Researcher: The target is the Tat (twin-arginine translocation) pathway signal sequence protein from Faecalibacterium: MKNITRRGFLQLMAATALVCATAPLTGCGKKNKKKLIIGTWYRQGSDDLAFTIYDDGTCMIDNDYGKGTWSIANEDQFTLTGFYGNSEIFTIIAIDKKSVTFGPPNADKNTDQTIVFWHTAEDAKNNAG

The starting antibody Fv, numbered sequentially along each chain, is: VH: EVQLVQSGAEVKKPGSSVKVSCKASGYPFRHQNISWVRQAPGQGLEWMGEILPPFEFAYYAQKFQGRVTITADESTSTAYMELSSLRSEDTAVYYCARLRADEDLPPYWGQGTLVTVSS VL: NFMLTQPHSVSESPGKTVTISCTRSSGSIGDEDVQWYQQRPGSAPTTVIYRNDKRPSGVPDRFSGSIDSSSNSASLTISGLKTEDEADYYCQSYDLINGYYVFGGGTKLTVL

This is the structural model for those sequences.
Amino acid sequence: MKNITRRGFLQLMAATALVCATAPLTGCGKKNKKKLIIGTWYRQGSDDLAFTIYDDGTCMIDNDYGKGTWSIANEDQFTLTGFYGNSEIFTIIAIDKKSVTFGPPNADKNTDQTIVFWHTAEDAKNNAG
Amino acid sequence: EVQLVQSGAEVKKPGSSVKVSCKASGYPFRHQNISWVRQAPGQGLEWMGEILPPFEFAYYAQKFQGRVTITADESTSTAYMELSSLRSEDTAVYYCARLRADEDLPPYWGQGTLVTVSS
Amino acid sequence: NFMLTQPHSVSESPGKTVTISCTRSSGSIGDEDVQWYQQRPGSAPTTVIYRNDKRPSGVPDRFSGSIDSSSNSASLTISGLKTEDEADYYCQSYDLINGYYVFGGGTKLTVL
Repeated sequence: MKNITRRGFLQLMAATALVCATAPLTGCGKKNKKKLIIGTWYRQGSDDLAFTIYDDGTCMIDNDYGKGTWSIANEDQFTLTGFYGNSEIFTIIAIDKKSVTFGPPNADKNTDQTIVFWHTAEDAKNNAG
Repeated sequence: EVQLVQSGAEVKKPGSSVKVSCKASGYPFRHQNISWVRQAPGQGLEWMGEILPPFEFAYYAQKFQGRVTITADESTSTAYMELSSLRSEDTAVYYCARLRADEDLPPYWGQGTLVTVSS
Repeated sequence: NFMLTQPHSVSESPGKTVTISCTRSSGSIGDEDVQWYQQRPGSAPTTVIYRNDKRPSGVPDRFSGSIDSSSNSASLTISGLKTEDEADYYCQSYDLINGYYVFGGGTKLTVL
């Protein structure tokens, strides 16, 4: 619903969270990535909200600026379509119930070009690099 | 209205580094992808990489991986490109540009920064 | 992963029409938008066409862009040529799959 609050959304996230082990990149991880990506995301080292992913296929960049859509293709190619139809593609290198690590499009899983986001500001700050 | 203003020309020795700045104005910085493109004398346009400011995440062309670092400072609305281990063939004009077009916002370019690498 | 190929040079007389081609080597020209830039000597590139066929404010309507899927190419057409149109012209597209920008090699337009 378009009126869901940030607090209500976080509780919905907690109610639907399903933990895959550290090997969710095997068979069980495909559908779990769509579940795990839903929620609020904070860049590692920051307490500012970076983006929010909703289970209806929409997303929000920043708090209220850029409304858009998202998808995951080819198991690990995460697309954010943001402001006025512009798109960004990331490779999901790793994801669990707390964090996601992105790489460039079609990245090798060994890439050293990565960025980490956390579901909560507390974890994002606690894991400042 | 929208502008990208770059730092001034630089003369560098081989083996050193250069850091070029690109200050954006007239449009929200967090909502602009900033690319860096270079042009050697008499040559075409060569894309180097792009930063996504809300994510502070940069993509690099394969040719430049390991030598280029692209960063952004939201507090000053400024993107930076640093190229290390400079060689004479790195002599070029370096442009910052917003290459992604919106329906009402065409791509736009900074004025360019000449970097000369000579002994 | 794909290349954009342009003629190295074209020339035409004032008042005439020129068309500059931009051919995509693999995939479809229609997969991503094509931009066209004009670069006069000593100056930064400026946009003359974006999103295949749109003109930025201030660009004369004698500049037009088009896409032709049968030849897998984009075209920049300049009618009523003027001497100030003498410049280098670059097409550009985006490789969404690999996350990088692709420029054509550039075309030098001479107005004689």

Modeller: All structures and binding changes here are computational predictions, not observations.

Researcher: Is VH p.Leu52Asp with VL p.Ile97Leu predicted to bind worse than the start?

Modeller: Yes, worse. VH Leu52 rests against target Glu88 and Phe90, while the VL Ile97 backbone hydrogen-bonds to target Asn106. The variant has no reliable pose, but aspartate plausibly sacrifices hydrophobic contact and repels that glutamate. Neither mutation is isolated.

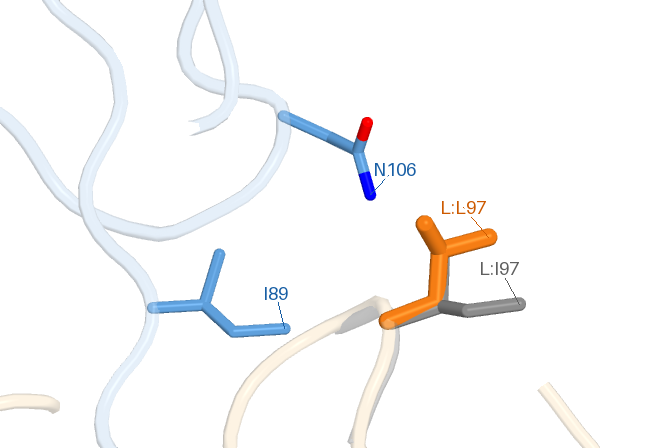
VL p.Ile97Leu is overlaid on the earlier pose near target Ile89 and Asn106, with the old side chain gray, the new orange and target residues blue. In every panel, a dashed line is a polar contact in that particular model; the description keeps to bonds found in a majority of the models.

Researcher: Does VH p.Phe57Thr enhance predicted affinity?

Modeller: No, it diminishes it. In CDR-H2, VH Phe57 nestles among target Phe90, Gly103, Pro104, Gln113, Thr114 and Ile115. The variant's placement is uncertain, but small, polar threonine probably cannot cover that surface as the ring does.

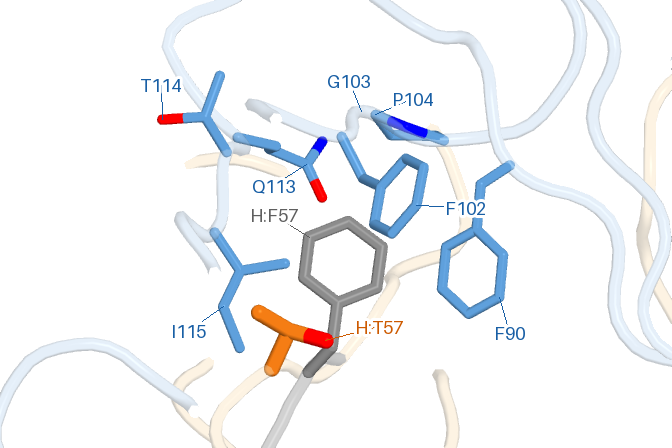
VH p.Phe57Thr is overlaid on the earlier pose near target Phe90, Pro104 and Ile115.

Researcher: What is the expected outcome of VH p.Leu52Val with VH p.Arg98Ser?

Modeller: Probably diminished binding. Valine may be too short to reach target Phe90 as leucine does. VH Arg98 only grazes target Asn86, though it could support the CDR-H3 loop. Without a dependable pose, either explanation is tentative.

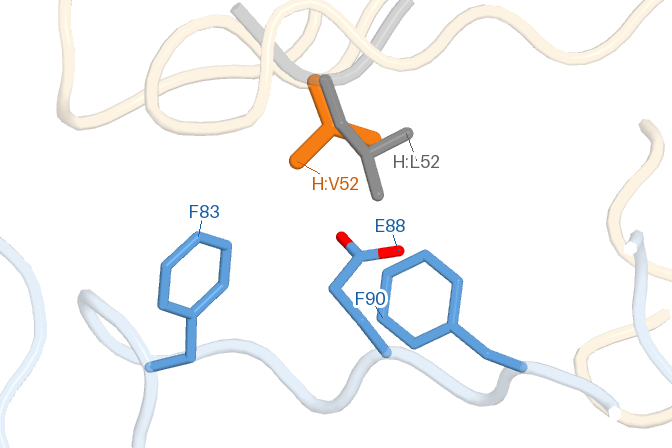
VH p.Leu52Val appears with target Phe83, Glu88 and Phe90.

Researcher: If we introduce VH p.Asp102Thr, should we expect improvement?

Modeller: Yes, improvement is expected, and this becomes the running best. The CDR-H3 aspartate lies against target Tyr84, whereas threonine only brushes target Tyr84 and Asn86. Elsewhere, VL Leu96 gains contact with target Ser87. Lighter local contact hardly explains the gain, but shedding a charge may make this surface easier to bury.

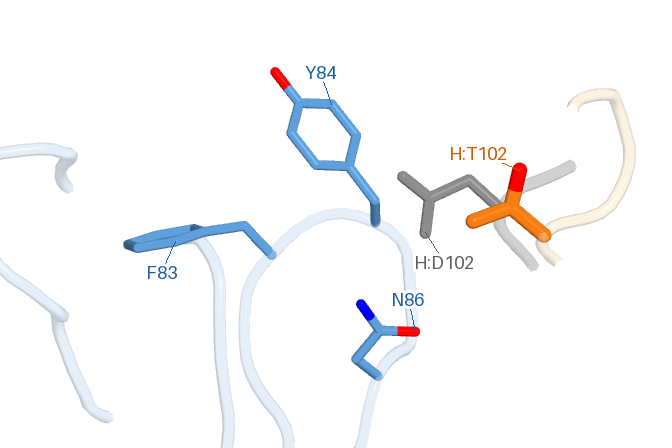
VH p.Asp102Thr appears with target Phe83, Tyr84 and Asn86.

Researcher: Would one anticipate VH p.Phe55Leu with VL p.Ile97Phe binding less well than the running best?

Modeller: No, comparable binding is anticipated, and neither is kept. VH Leu55 retains the ring's contacts with target Phe51, Phe90 and Phe117, losing target Leu80. VL Phe97 preserves the hydrogen bond to target Asn106, which uses the binder's backbone.

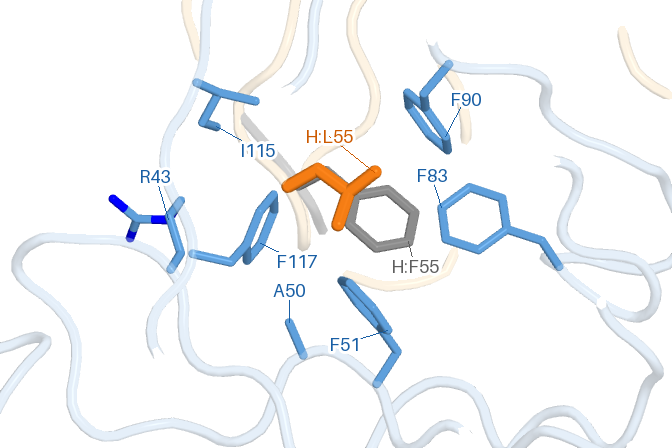
VH p.Phe55Leu appears with target Phe51, Phe90 and Phe117.

Researcher: Is VL p.Leu96Arg with VL p.Ile97Thr predicted to bind worse?

Modeller: Yes, worse. The pose shifts, and VL Arg96 keeps target Ile89 but loses Ser87. VL Thr97 gives up the backbone hydrogen bond, merely skimming target Pro105 and Asn106. Making both CDR-L3 residues polar may unsettle the loop against hydrophobic target Ile89.

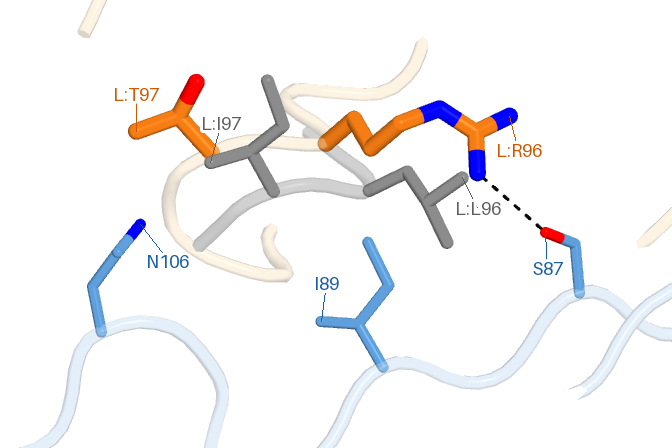
VL p.Leu96Arg and p.Ile97Thr appear with target Ser87, Ile89 and Asn106.

Researcher: Does VH p.Glu56Gly with VL p.Ile97Ser enhance modelled affinity?

Modeller: No, it diminishes it. VH Glu56 leans on target Arg43 and forms a salt bridge with it, while glycine scarcely reaches target Arg43 and Ile115. VL Ser97 retains the backbone bond to target Asn106, so the lost charge pair is the likelier cause, though it is not isolated.

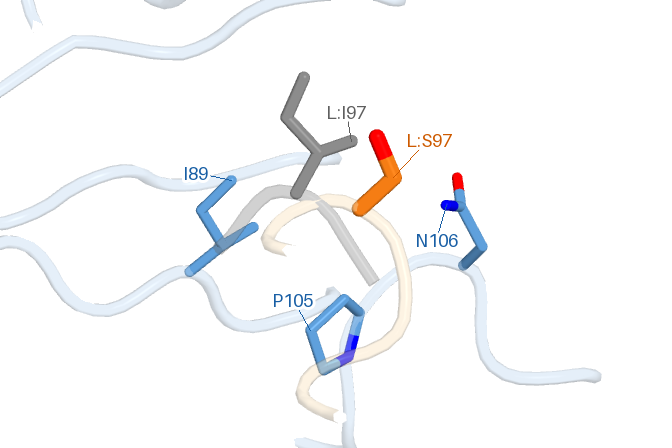
VL p.Ile97Ser appears with target Ile89, Pro105 and Asn106.

Researcher: What is the expected outcome of VH p.Leu52Ile with VH p.Pro54Ala?

Modeller: Probably greatly improved binding, and both join the running best. VH Ile52 keeps target Glu88 and Phe90 and adds Phe83. VH Ala54 settles against target Tyr84, whereas proline only grazes target Arg43. A closer fit to these aromatics may outweigh the lost hydrogen bond between VH Gln65 and target Gln113. The credit belongs to the pair.

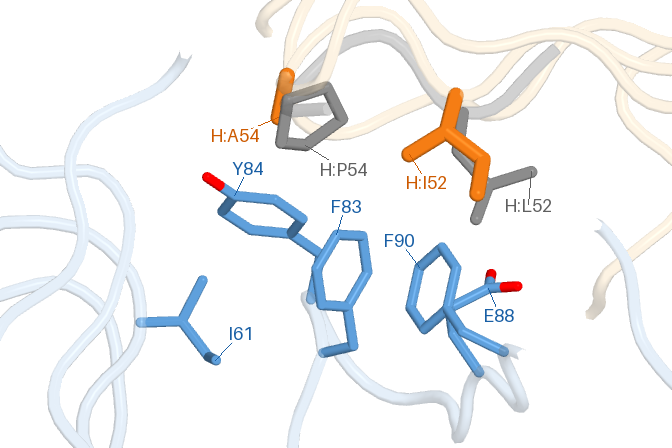
VH p.Leu52Ile and p.Pro54Ala appear with target Phe83, Tyr84, Glu88 and Phe90.

Researcher: If we introduce VH p.Phe57Ile with VL p.Asp31Ser, should we expect improvement?

Modeller: No, expect a large decline. No trustworthy pose emerges. VL Asp31 has no stable target contact to lose, which casts suspicion on replacing VH Phe57. Isoleucine is hydrophobic but may lack the flat breadth needed between target Phe90 and Pro104.

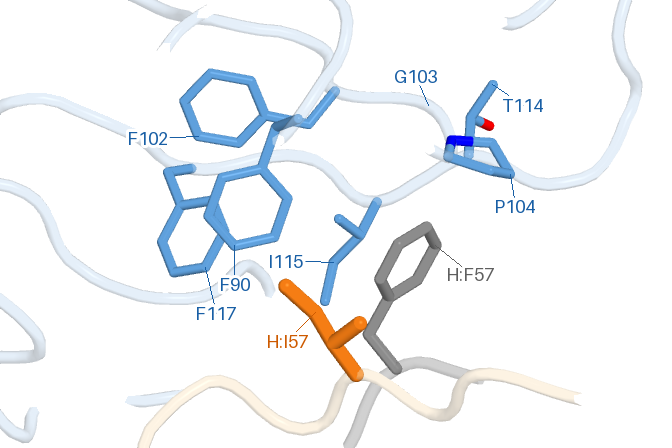
VH p.Phe57Ile appears with target Phe90, Pro104 and Ile115.

Researcher: Would one anticipate weaker binding from VH p.Arg100Pro?

Modeller: Yes, weaker binding is anticipated. The arginine contacts target Asn86, hydrogen-bonds to the target Ser87 backbone and forms a salt bridge with target Glu88. Proline can make neither bond and only brushes target Arg6 and Asn86. The pose shifts, separating VH Ile52 from target Phe83 and VL Asn98 from target Asn106. New contacts, including VL Glu32 with target Thr5 and Arg6, apparently cannot compensate.

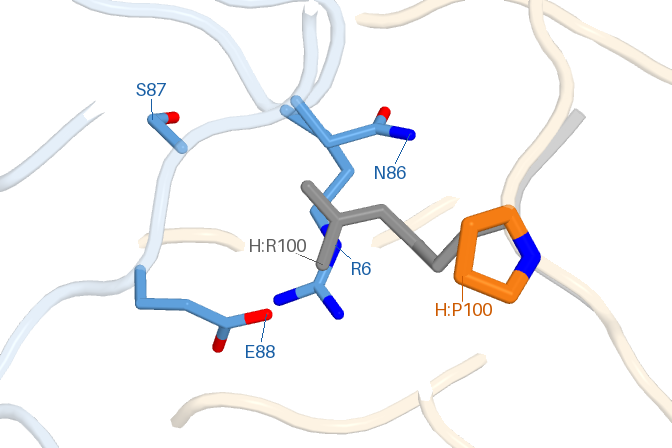
VH p.Arg100Pro appears with target Arg6, Asn86, Ser87 and Glu88.

Researcher: Is VH p.Gln32His predicted to bind worse?

Modeller: No, about equally, so the running best stands. The glutamine has no persistent target contact, while histidine meets target Tyr84. An added contact need not improve predicted binding.

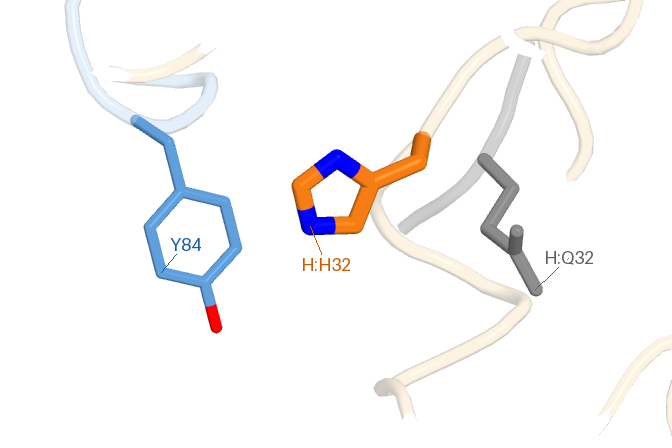
VH p.Gln32His appears with target Tyr84.

Researcher: Does VH p.Phe55Arg with VL p.Asp31Trp enhance computed affinity?

Modeller: No, it diminishes it sharply. VH Phe55 sits among target Phe51, Phe83, Phe90 and Phe117, where burying arginine's charge would probably be costly. VL Asp31 has no steady partner, but bulky tryptophan could also interfere. The variant cannot be placed reliably.

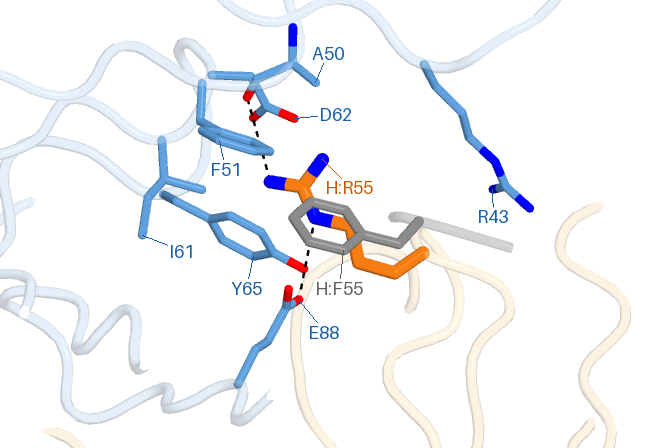
VH p.Phe55Arg appears with target Arg43, Phe51, Asp62 and Glu88.

Researcher: What is the expected outcome of VL p.Leu96Phe?

Modeller: Probably unchanged binding, so leucine stays. In the running best it contacts target Ile89, and phenylalanine adds target Ser87. The site seems to accommodate a larger hydrophobic group without rewarding it.

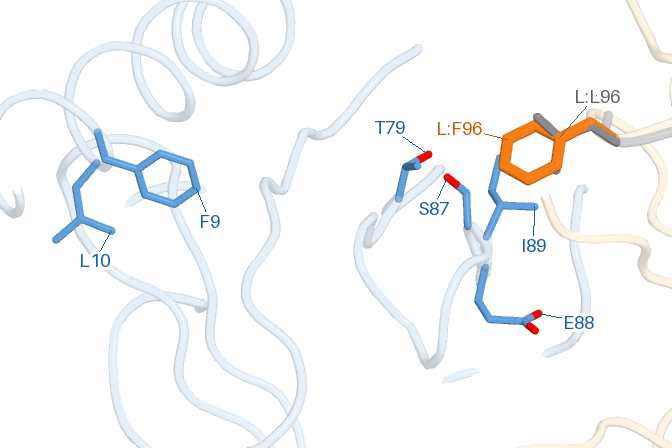
VL p.Leu96Phe appears with target Leu10, Ser87 and Ile89.

Researcher: If we introduce VH p.Asn33Lys with VH p.Phe57Asp, should we expect improvement?

Modeller: No, expect a steep decline. This trial replaces both an asparagine that hydrogen-bonds to target Glu88 and the ring beside target Phe90 and Ile115. Aspartate probably suits that nonpolar surface poorly, but there is no credible pose, and lysine may share the blame.

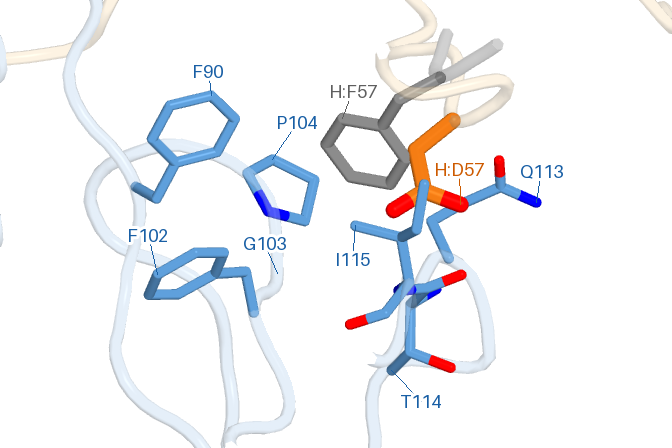
VH p.Phe57Asp is overlaid on the earlier pose near target Phe90, Pro104 and Ile115.

Researcher: Would one anticipate weaker binding from VL p.Glu32Asp with VL p.Ile97Leu?

Modeller: No, one would anticipate better binding, and both are kept. VL Glu32 lacks a steady partner, but the shorter aspartate forms a salt bridge with target Arg6. VL Leu97 rests on that arginine, whereas isoleucine only skims target Pro105 and Asn106. VL Asp31 also gains a salt bridge and a backbone hydrogen bond with target Arg6, and VH Glu50 no longer crowds like-charged target Glu88. Surrounding the arginine plausibly explains the pair's gain. Leucine's presence here also suggests that VH p.Leu52Asp drives the first trial's decline.

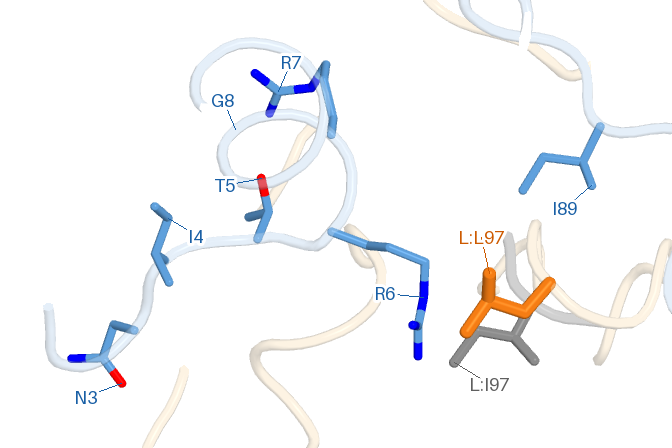
VL p.Ile97Leu appears with target Thr5, Arg6, Arg7 and Ile89.

Researcher: Is VH p.Phe55Leu with VL p.Arg51Gln predicted to bind worse?

Modeller: Yes, worse. VH Leu55 retains target Phe51, Phe83, Phe90 and Phe117. VL Gln51 relieves a like-charge encounter with target Arg7 but also loses the packing against it. Elsewhere, VH Ile52 gains target Glu88 and VH Phe57 loses target Gln113. Since VH Leu55 is tolerated in an earlier pairing, the VL mutation may matter more, but the contacts do not settle this.

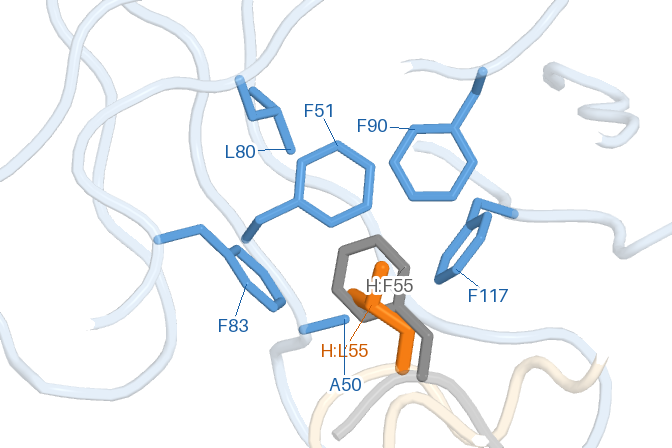
VH p.Phe55Leu appears with target Phe51, Phe83, Phe90 and Phe117.

Researcher: Which design is best overall?

Modeller: The one carrying VH p.Leu52Ile, p.Pro54Ala and p.Asp102Thr with VL p.Glu32Asp and p.Ile97Leu. It has a confidently modelled interface and is predicted to bind far better than the start.

Its sequence is: VH: EVQLVQSGAEVKKPGSSVKVSCKASGYPFRHQNISWVRQAPGQGLEWMGEIIPAFEFAYYAQKFQGRVTITADESTSTAYMELSSLRSEDTAVYYCARLRATEDLPPYWGQGTLVTVSS VL: NFMLTQPHSVSESPGKTVTISCTRSSGSIGDDDVQWYQQRPGSAPTTVIYRNDKRPSGVPDRFSGSIDSSSNSASLTISGLKTEDEADYYCQSYDLLNGYYVFGGGTKLTVL

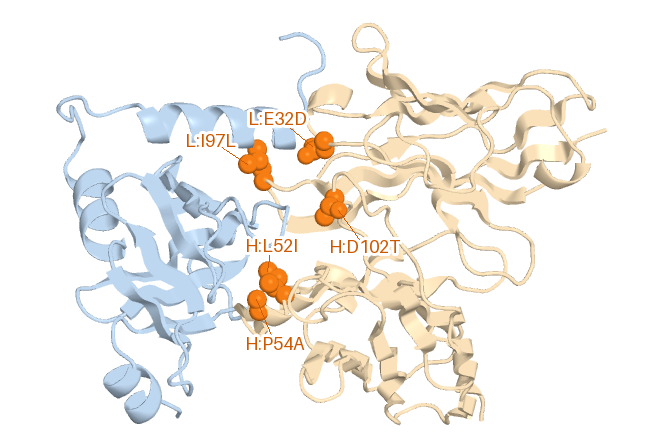
The final complex shows the target in pale blue and the binder in pale orange, with side chains that differ from the start as orange spheres.

Researcher: What does this target want from a binder?

Modeller: The predictions favor a hydrophobic CDR-H2 against the target's aromatic patch: phenylalanine at VH 57, phenylalanine or possibly leucine at VH 55, and VH Ile52 paired with Ala54. Around it they favor complementary charges, with VH Arg100 at target Glu88, VH Glu56 at target Arg43, and VL Asp31 and Asp32 at target Arg6. They also prefer threonine to aspartate at VH 102, and a hydrophobic residue at VL 96.

They argue against charges at VH 52, 55 or 57, losing the VH Phe57 ring, and breaking the VH salt bridges. Much of this rests on paired mutations, so the clearest single-position evidence is for VH Phe57, Arg100 and Thr102.